# Mutating a minibinder against an ArsR family regulator

The target is a transcriptional regulator of the ArsR family. Its binding site is mostly helical and hydrophobic, with histidines among the nonpolar side chains.

Target sequence: MSTVKAALPPESAIEGLAEVFGLLSDPGRLRLMAALLEGGEMCVRDLAAVCGQSESAVSHALRLLRLNRVVKVRRAGRMAYYRLADSHVRMLFDLALAHVTHGEESERG

Starting binder, 73 residues: SSPSNILIAFFIFLAYEIFRNPGKMSKEEMEKFKKLLEEVFGKPAVEKFEKLMKNPTEENFFDFVKSLFKAAS

Co-folded model of the target and the binder:
């Protein structure tokens, strides 16, 4: 018991990782990320229109994504523009989407 | 600075998909994955990943994952 317990990661690391996987498990949030991948920088209104979600739902989702460093916000006057946080987030998300699309092609029965 | 948890999550997801289904990822996608892995975590993580690809065991998968957390700490 003590050897196993000493080998466990810190509780904060476990919680942080669980939070990120939970964040990624929501199709609505993934759809927002996909819109940002294709569009670059977008405001809440345009994201809502493209993703078919209310501005309130989009704003809430963007807050969660920003807190977890998935997106950044740039303010210009009264407008807030969102984008994926950095080039590695963009490239890894793009790679993940490409991979799952290829996986669907293998479902030929 | 240390890699964010979102990056770690993407690398774990992709490595697991490649480990379980090696034919699903194209050679170009594999090379992009390794390049990104080296950029974020350095050559030791790439070496662990390459060892996993040569011998796809759960032990080697866990060794790869541990290398990501070691670099992040």

Initially, binder helix 1 lies against target residues including Val20, Phe21, Leu92 and Ala96. Helix 2 meets target His88, Met91 and Leu95, and helix 4 reaches target Leu17. All structures and outcomes here are computed, not measured.

## Trial 1: Phe10 to Val, Val40 to Thr

What happens when a side chain in binder helix 1 shrinks and one in helix 2 turns polar?

Result: The design ranks far worse than the start. Phe10 ordinarily contacts target Met33, Leu92, Phe93 and Ala96, and Val40 meets target His88. The mutant cannot be placed reliably, and neither mutation can be singled out.

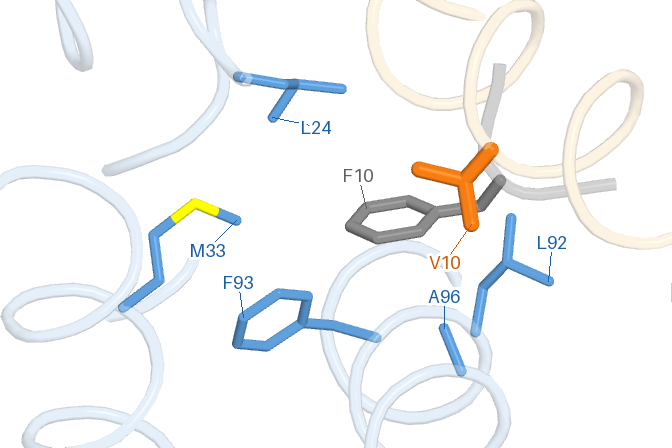
Phe10 to Val, old side chain gray and new orange, with target Met33, Leu92, Phe93 and Ala96 in blue. These views use one predicted model apiece and draw its polar contacts as dashes; the discussion ignores those that don't recur across predictions.

## Trial 2: Phe10 to Leu, Phe11 to Ser

What if neighboring rings in helix 1 become leucine and serine?

Result: This pair is predicted to bind far better, and both mutations are kept. Leu10 retains target Leu92 and Phe93 but leaves Met33 and Ala96. Ser11 only grazes target Leu92, where Phe11 rested. Less bulk may let the helix settle more comfortably, though each mutation's share is unknown.

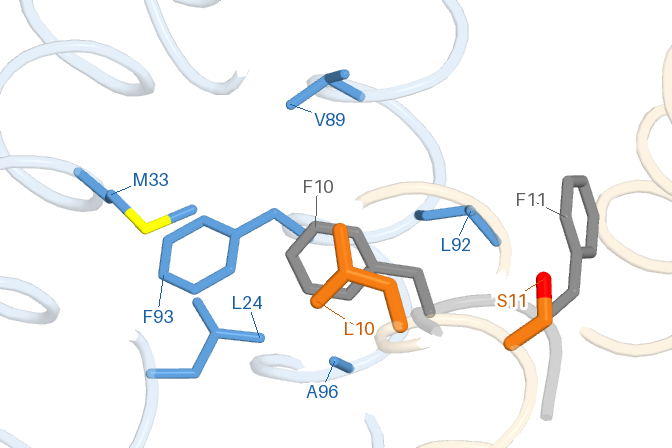
Phe10 to Leu and Phe11 to Ser, with target Met33, Leu92, Phe93 and Ala96.

## Trial 3: Ile18 to Asn, Lys24 to Gln

How do amides fare in helix 1 and the following loop?

Result: The design ranks level with the best design so far, which stays. Asn18 brushes target His99, whereas Ile18 has no steady partner. Gln24 trades lysine's packing against that histidine for glancing contacts.

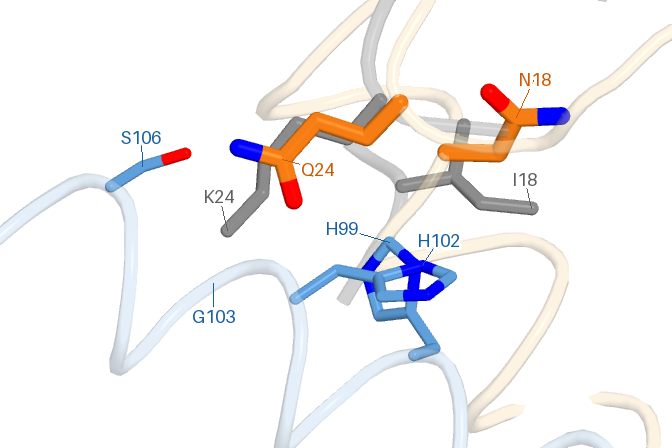
Ile18 to Asn and Lys24 to Gln, with target His99, His102, Gly103 and Ser106.

## Trial 4: Phe13 to Lys, Glu39 to Arg

What does a positive charge in each of helices 1 and 2 do?

Result: Predicted binding is far worse, with no dependable structure. Beforehand, Phe13 covers target Ala96 and Val100, and Glu39 hydrogen-bonds to target His88. Lysine may suit that patch poorly, or arginine may break the bond.

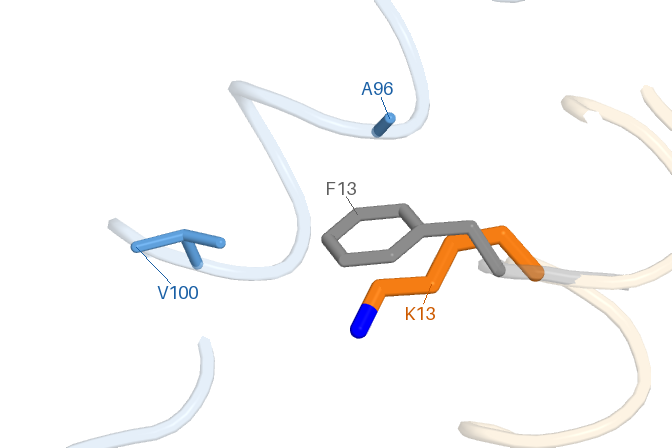
Phe13 to Lys, with target Ala96 and Val100.

## Trial 5: Leu7 to Phe, Glu17 to Asp

How does helix 1 respond to a new ring and a shorter acid?

Result: It ranks far worse, and its placement becomes uncertain. Leu7 fits against target His88, Val89 and Leu92, while Glu17 reaches target His99. Crowding by the ring and the acid's lost reach are both plausible causes.

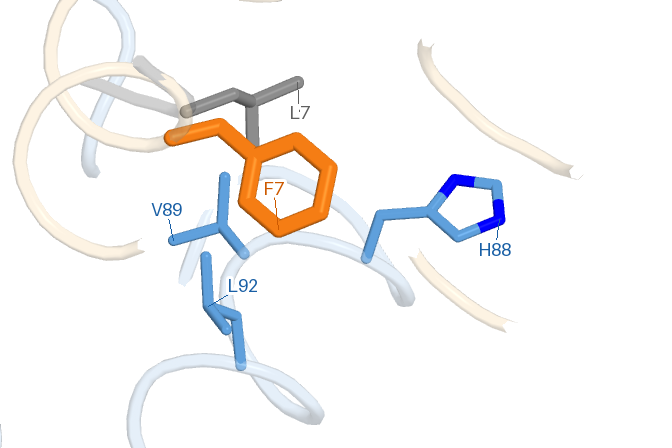
Leu7 to Phe, with target His88, Val89 and Leu92.

## Trial 6: Glu17 to Tyr

What if that same acid becomes aromatic?

Result: The ranking hardly moves, so Glu17 stays. Both side chains lie against target His99, suggesting that this contact does not require a negative charge.

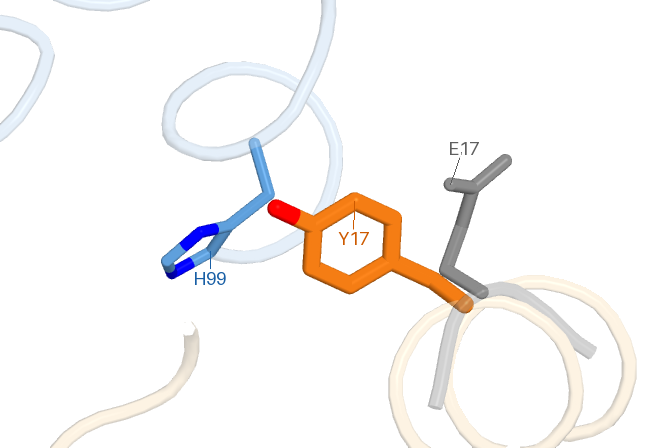
Glu17 to Tyr beside target His99, with the old binder overlaid on the new pose.

## Trial 7: Phe69 to Gly

What follows from removing a side chain in helix 4?

Result: The mutant is predicted to bind far worse. Phe69 rests on target Pro9 and Leu17, while glycine makes no lasting contact. Lost hydrophobic packing is a likely cause, and glycine may also loosen the helix.

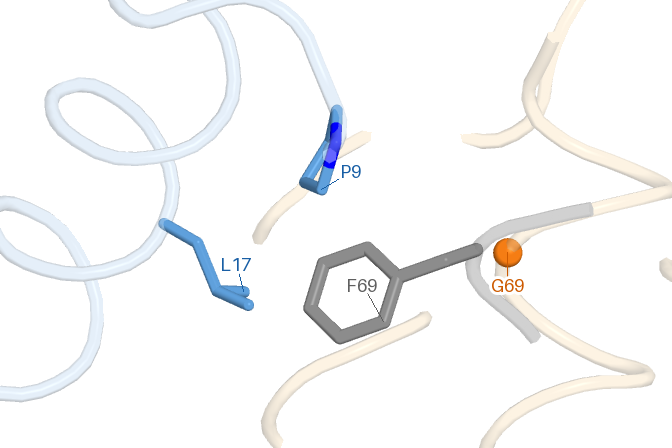
Phe69 to Gly, with target Pro9 and Leu17.

## Trial 8: Glu28 to Leu

How does a hydrophobic replacement for this helix 2 acid fare?

Result: It ranks about the same and is not kept. Neither side chain steadily touches the target, although binder Ile12 picks up target Leu17 elsewhere.

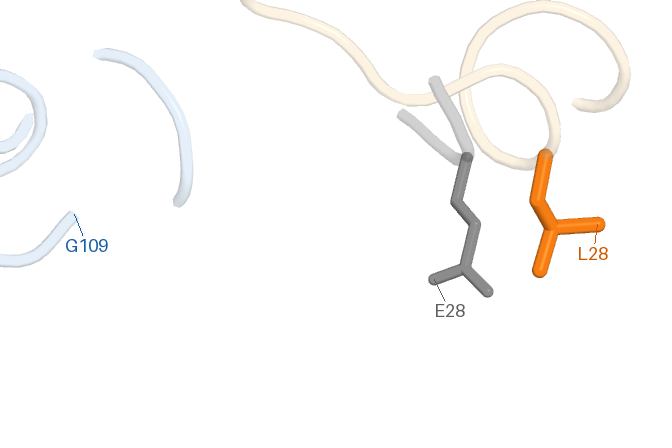
Glu28 to Leu, with target Gly109.

## Trial 9: Ala9 to Trp, Phe33 to Val

What if helix 1 gains bulk while helix 2 sheds some?

Result: The pair ranks far worse, leaving no trustworthy pose. Ala9 normally sits against target Phe21, and Phe33 against target Leu92. Tryptophan may not fit, or valine may leave a gap.

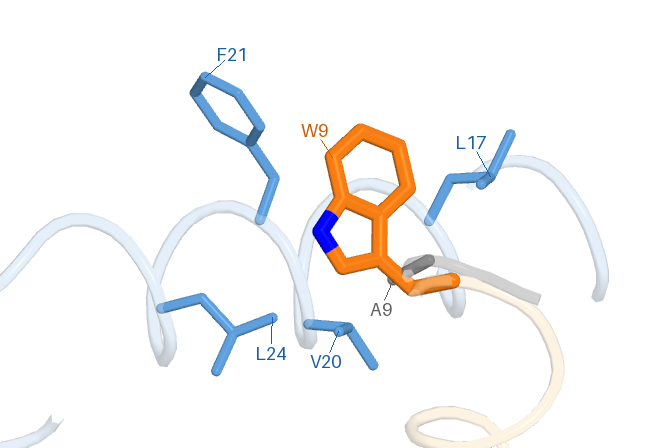
Ala9 to Trp, with target Leu17, Val20, Phe21 and Leu24.

## Trial 10: Phe13 to Ala

What happens when this helix 1 side chain is trimmed to a methyl group?

Result: Alanine is predicted to bind worse. The contacts with target Ala96 and Val100 disappear, and binder Leu10 loses target Phe93. A very small residue here may disturb neighboring packing.

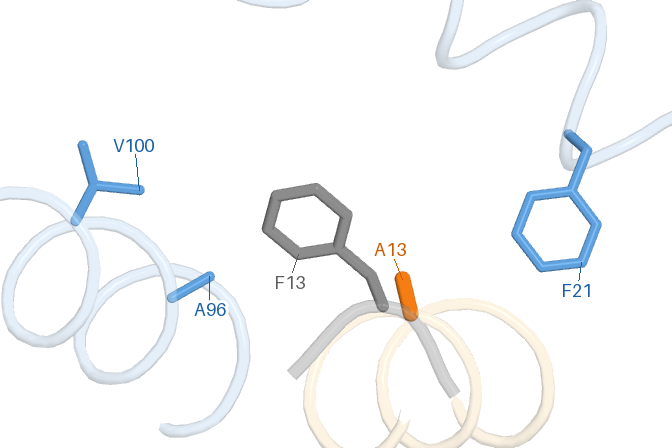
Phe13 to Ala, with target Phe21, Ala96 and Val100.

## Trial 11: Val40 to Ile

What does one extra carbon in helix 2 do?

Result: The design ranks better and becomes the best design so far. Ile40 keeps valine's contact with target His88 and also reaches target Leu92, probably filling more of this hydrophobic surface.

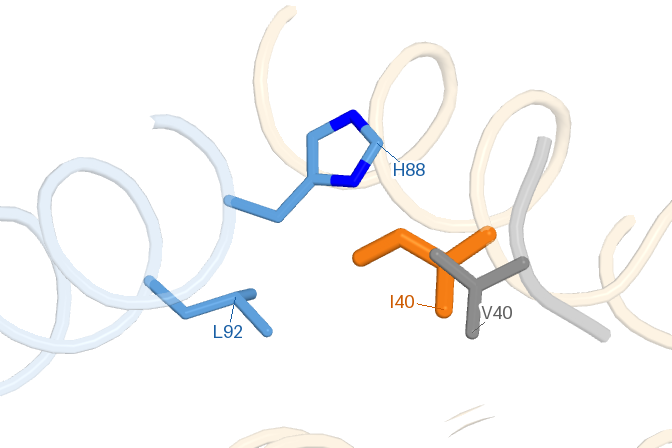
Val40 to Ile, with target His88 and Leu92.

## Trial 12: Asn5 to Tyr

How does a ring fare near the start of helix 1?

Result: Predicted binding is essentially unchanged, and the mutation is set aside. Asn5 meets target Gly16, Leu17 and Val20. Tyrosine exchanges target Leu17 for Ala13, apparently an even trade.

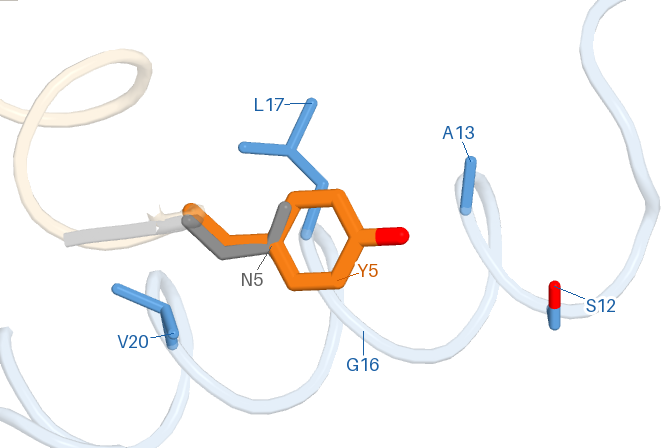
Asn5 to Tyr, with target Ala13, Gly16, Leu17 and Val20.

## Trial 13: Ser2 to Gln, Lys24 to Ser

What if one loop residue lengthens and another shortens?

Result: The design ranks much as before, so neither mutation is kept. Gln2 loses serine's faint touch on target Arg69. Ser24 only skims target His99, whereas lysine lies against His99 and Gly103. These loop contacts seem to matter little.

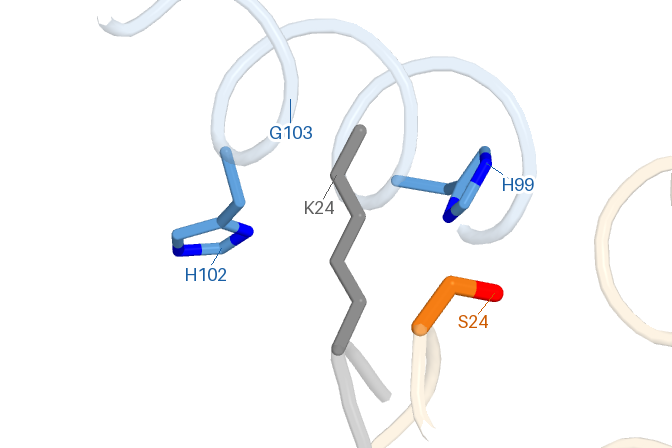
Lys24 to Ser, with target His99, His102 and Gly103.

## Trial 14: Phe13 to Glu

How does an acid compare with this helix 1 ring?

Result: The two rank about equally, and Phe13 stays. Glutamate gives up target Ala96 and Val100 just as alanine does, so those contacts cannot explain the differing outcomes. Length, charge or the Ile40 now present could matter.

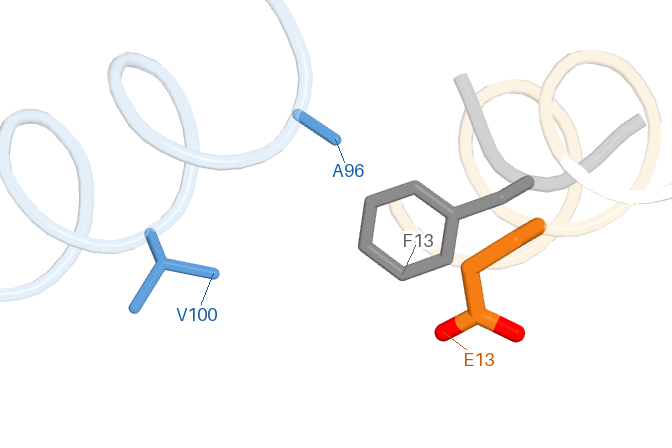
Phe13 to Glu, with target Ala96 and Val100.

## Trial 15: Ala9 to Leu, Ile40 to Thr

What comes of a larger residue in helix 1 and a hydroxyl in helix 2?

Result: The design is predicted to bind far worse and has no reliable placement. Ala9 faces target Phe21, and Ile40 covers target His88 and Leu92. Crowding at the first position or polarity at the second would fit earlier trials, but neither is tested alone.

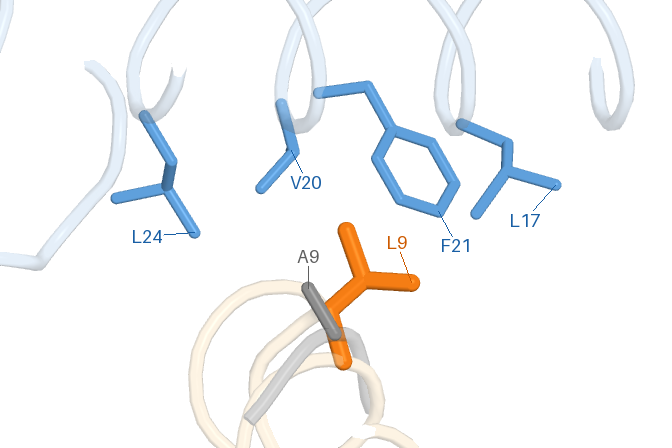
Ala9 to Leu, with target Leu17, Val20, Phe21 and Leu24.

## Trial 16: Asn5 to Tyr, Glu29 to Ile

What if the helix 1 tyrosine returns alongside an isoleucine in helix 2?

Result: Together they rank better, and both are carried forward. Tyr5 adds target Ala13 to asparagine's contacts. Glu29 rests on target Leu95, while Ile29 spans target Leu95, Ala98 and His99. Since tyrosine alone is neutral, the gain probably comes from Ile29's broader nonpolar packing, perhaps in concert with Tyr5.

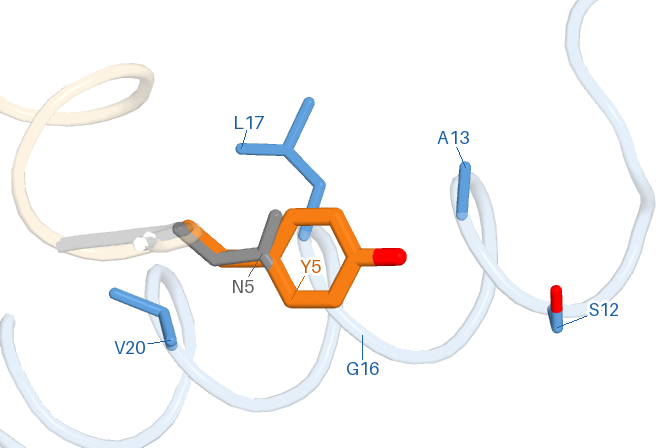
Asn5 to Tyr, with target Ser12, Ala13, Gly16, Leu17 and Val20.

## Trial 17: Asn21 to Ala, Phe69 to Trp

How do a smaller loop residue and a larger helix 4 ring fare?

Result: The ranking is about the same, and neither is adopted. Binder position 21 has no steady target partner either way. Trp69 keeps target Pro9 and Leu17 and adds Ala13, suggesting room for a larger ring without evident benefit.

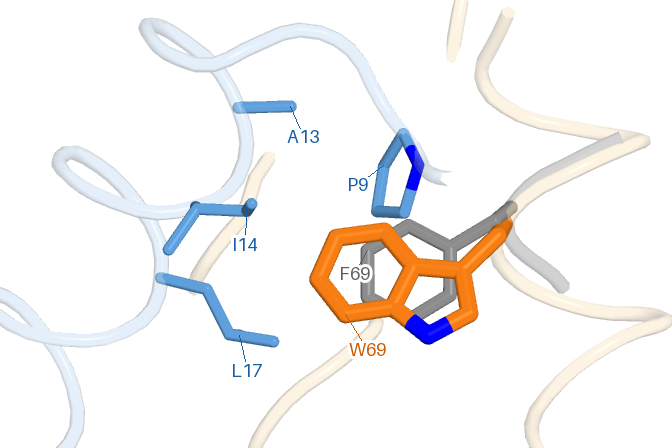
Phe69 to Trp, with target Pro9, Ala13, Ile14 and Leu17.

## The overall best design

The design from trial 16 is predicted to bind far better than the start, with a confidently modelled interface. It carries Asn5 to Tyr, Phe10 to Leu, Phe11 to Ser, Glu29 to Ile and Val40 to Ile.

Final sequence: SSPSYILIALSIFLAYEIFRNPGKMSKEIMEKFKKLLEEIFGKPAVEKFEKLMKNPTEENFFDFVKSLFKAAS

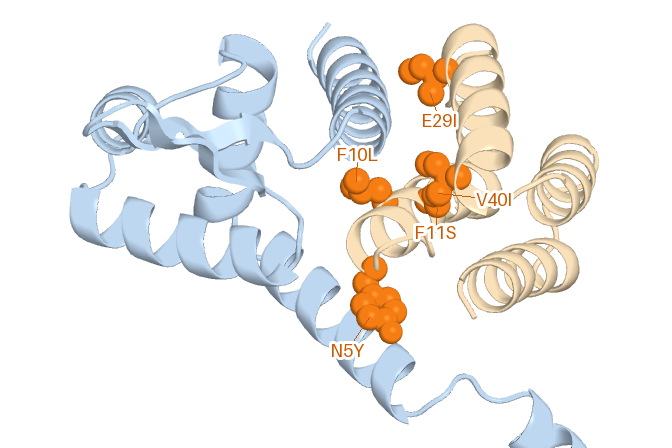
The final complex, target pale blue and binder pale orange, with side chains that differ from the start as orange spheres.

## What this target wants

The predictions favor a hydrophobic face with carefully sized side chains. On binder helix 1, that means Leu7 against target Val89 and Leu92, small Ala9 against target Phe21, and Leu10, paired with Ser11, against target Leu92 and Phe93. Binder position 13 accepts phenylalanine or glutamate, and position 17 glutamate or tyrosine.

On helix 2, they favor isoleucine at position 29, by target Leu95 and Ala98, and at position 40, by target His88 and Leu92, with binder Glu39 hydrogen-bonding to that histidine. Binder position 69 does well with an aromatic ring over target Pro9 and Leu17.

The clearest binder residues to avoid are Gly69 and Ala13. Bulk at positions 7 or 9, Val10, Lys13, Asp17, Val33, Arg39 and Thr40 are also suspect, though each ranks poorly only as part of a pair.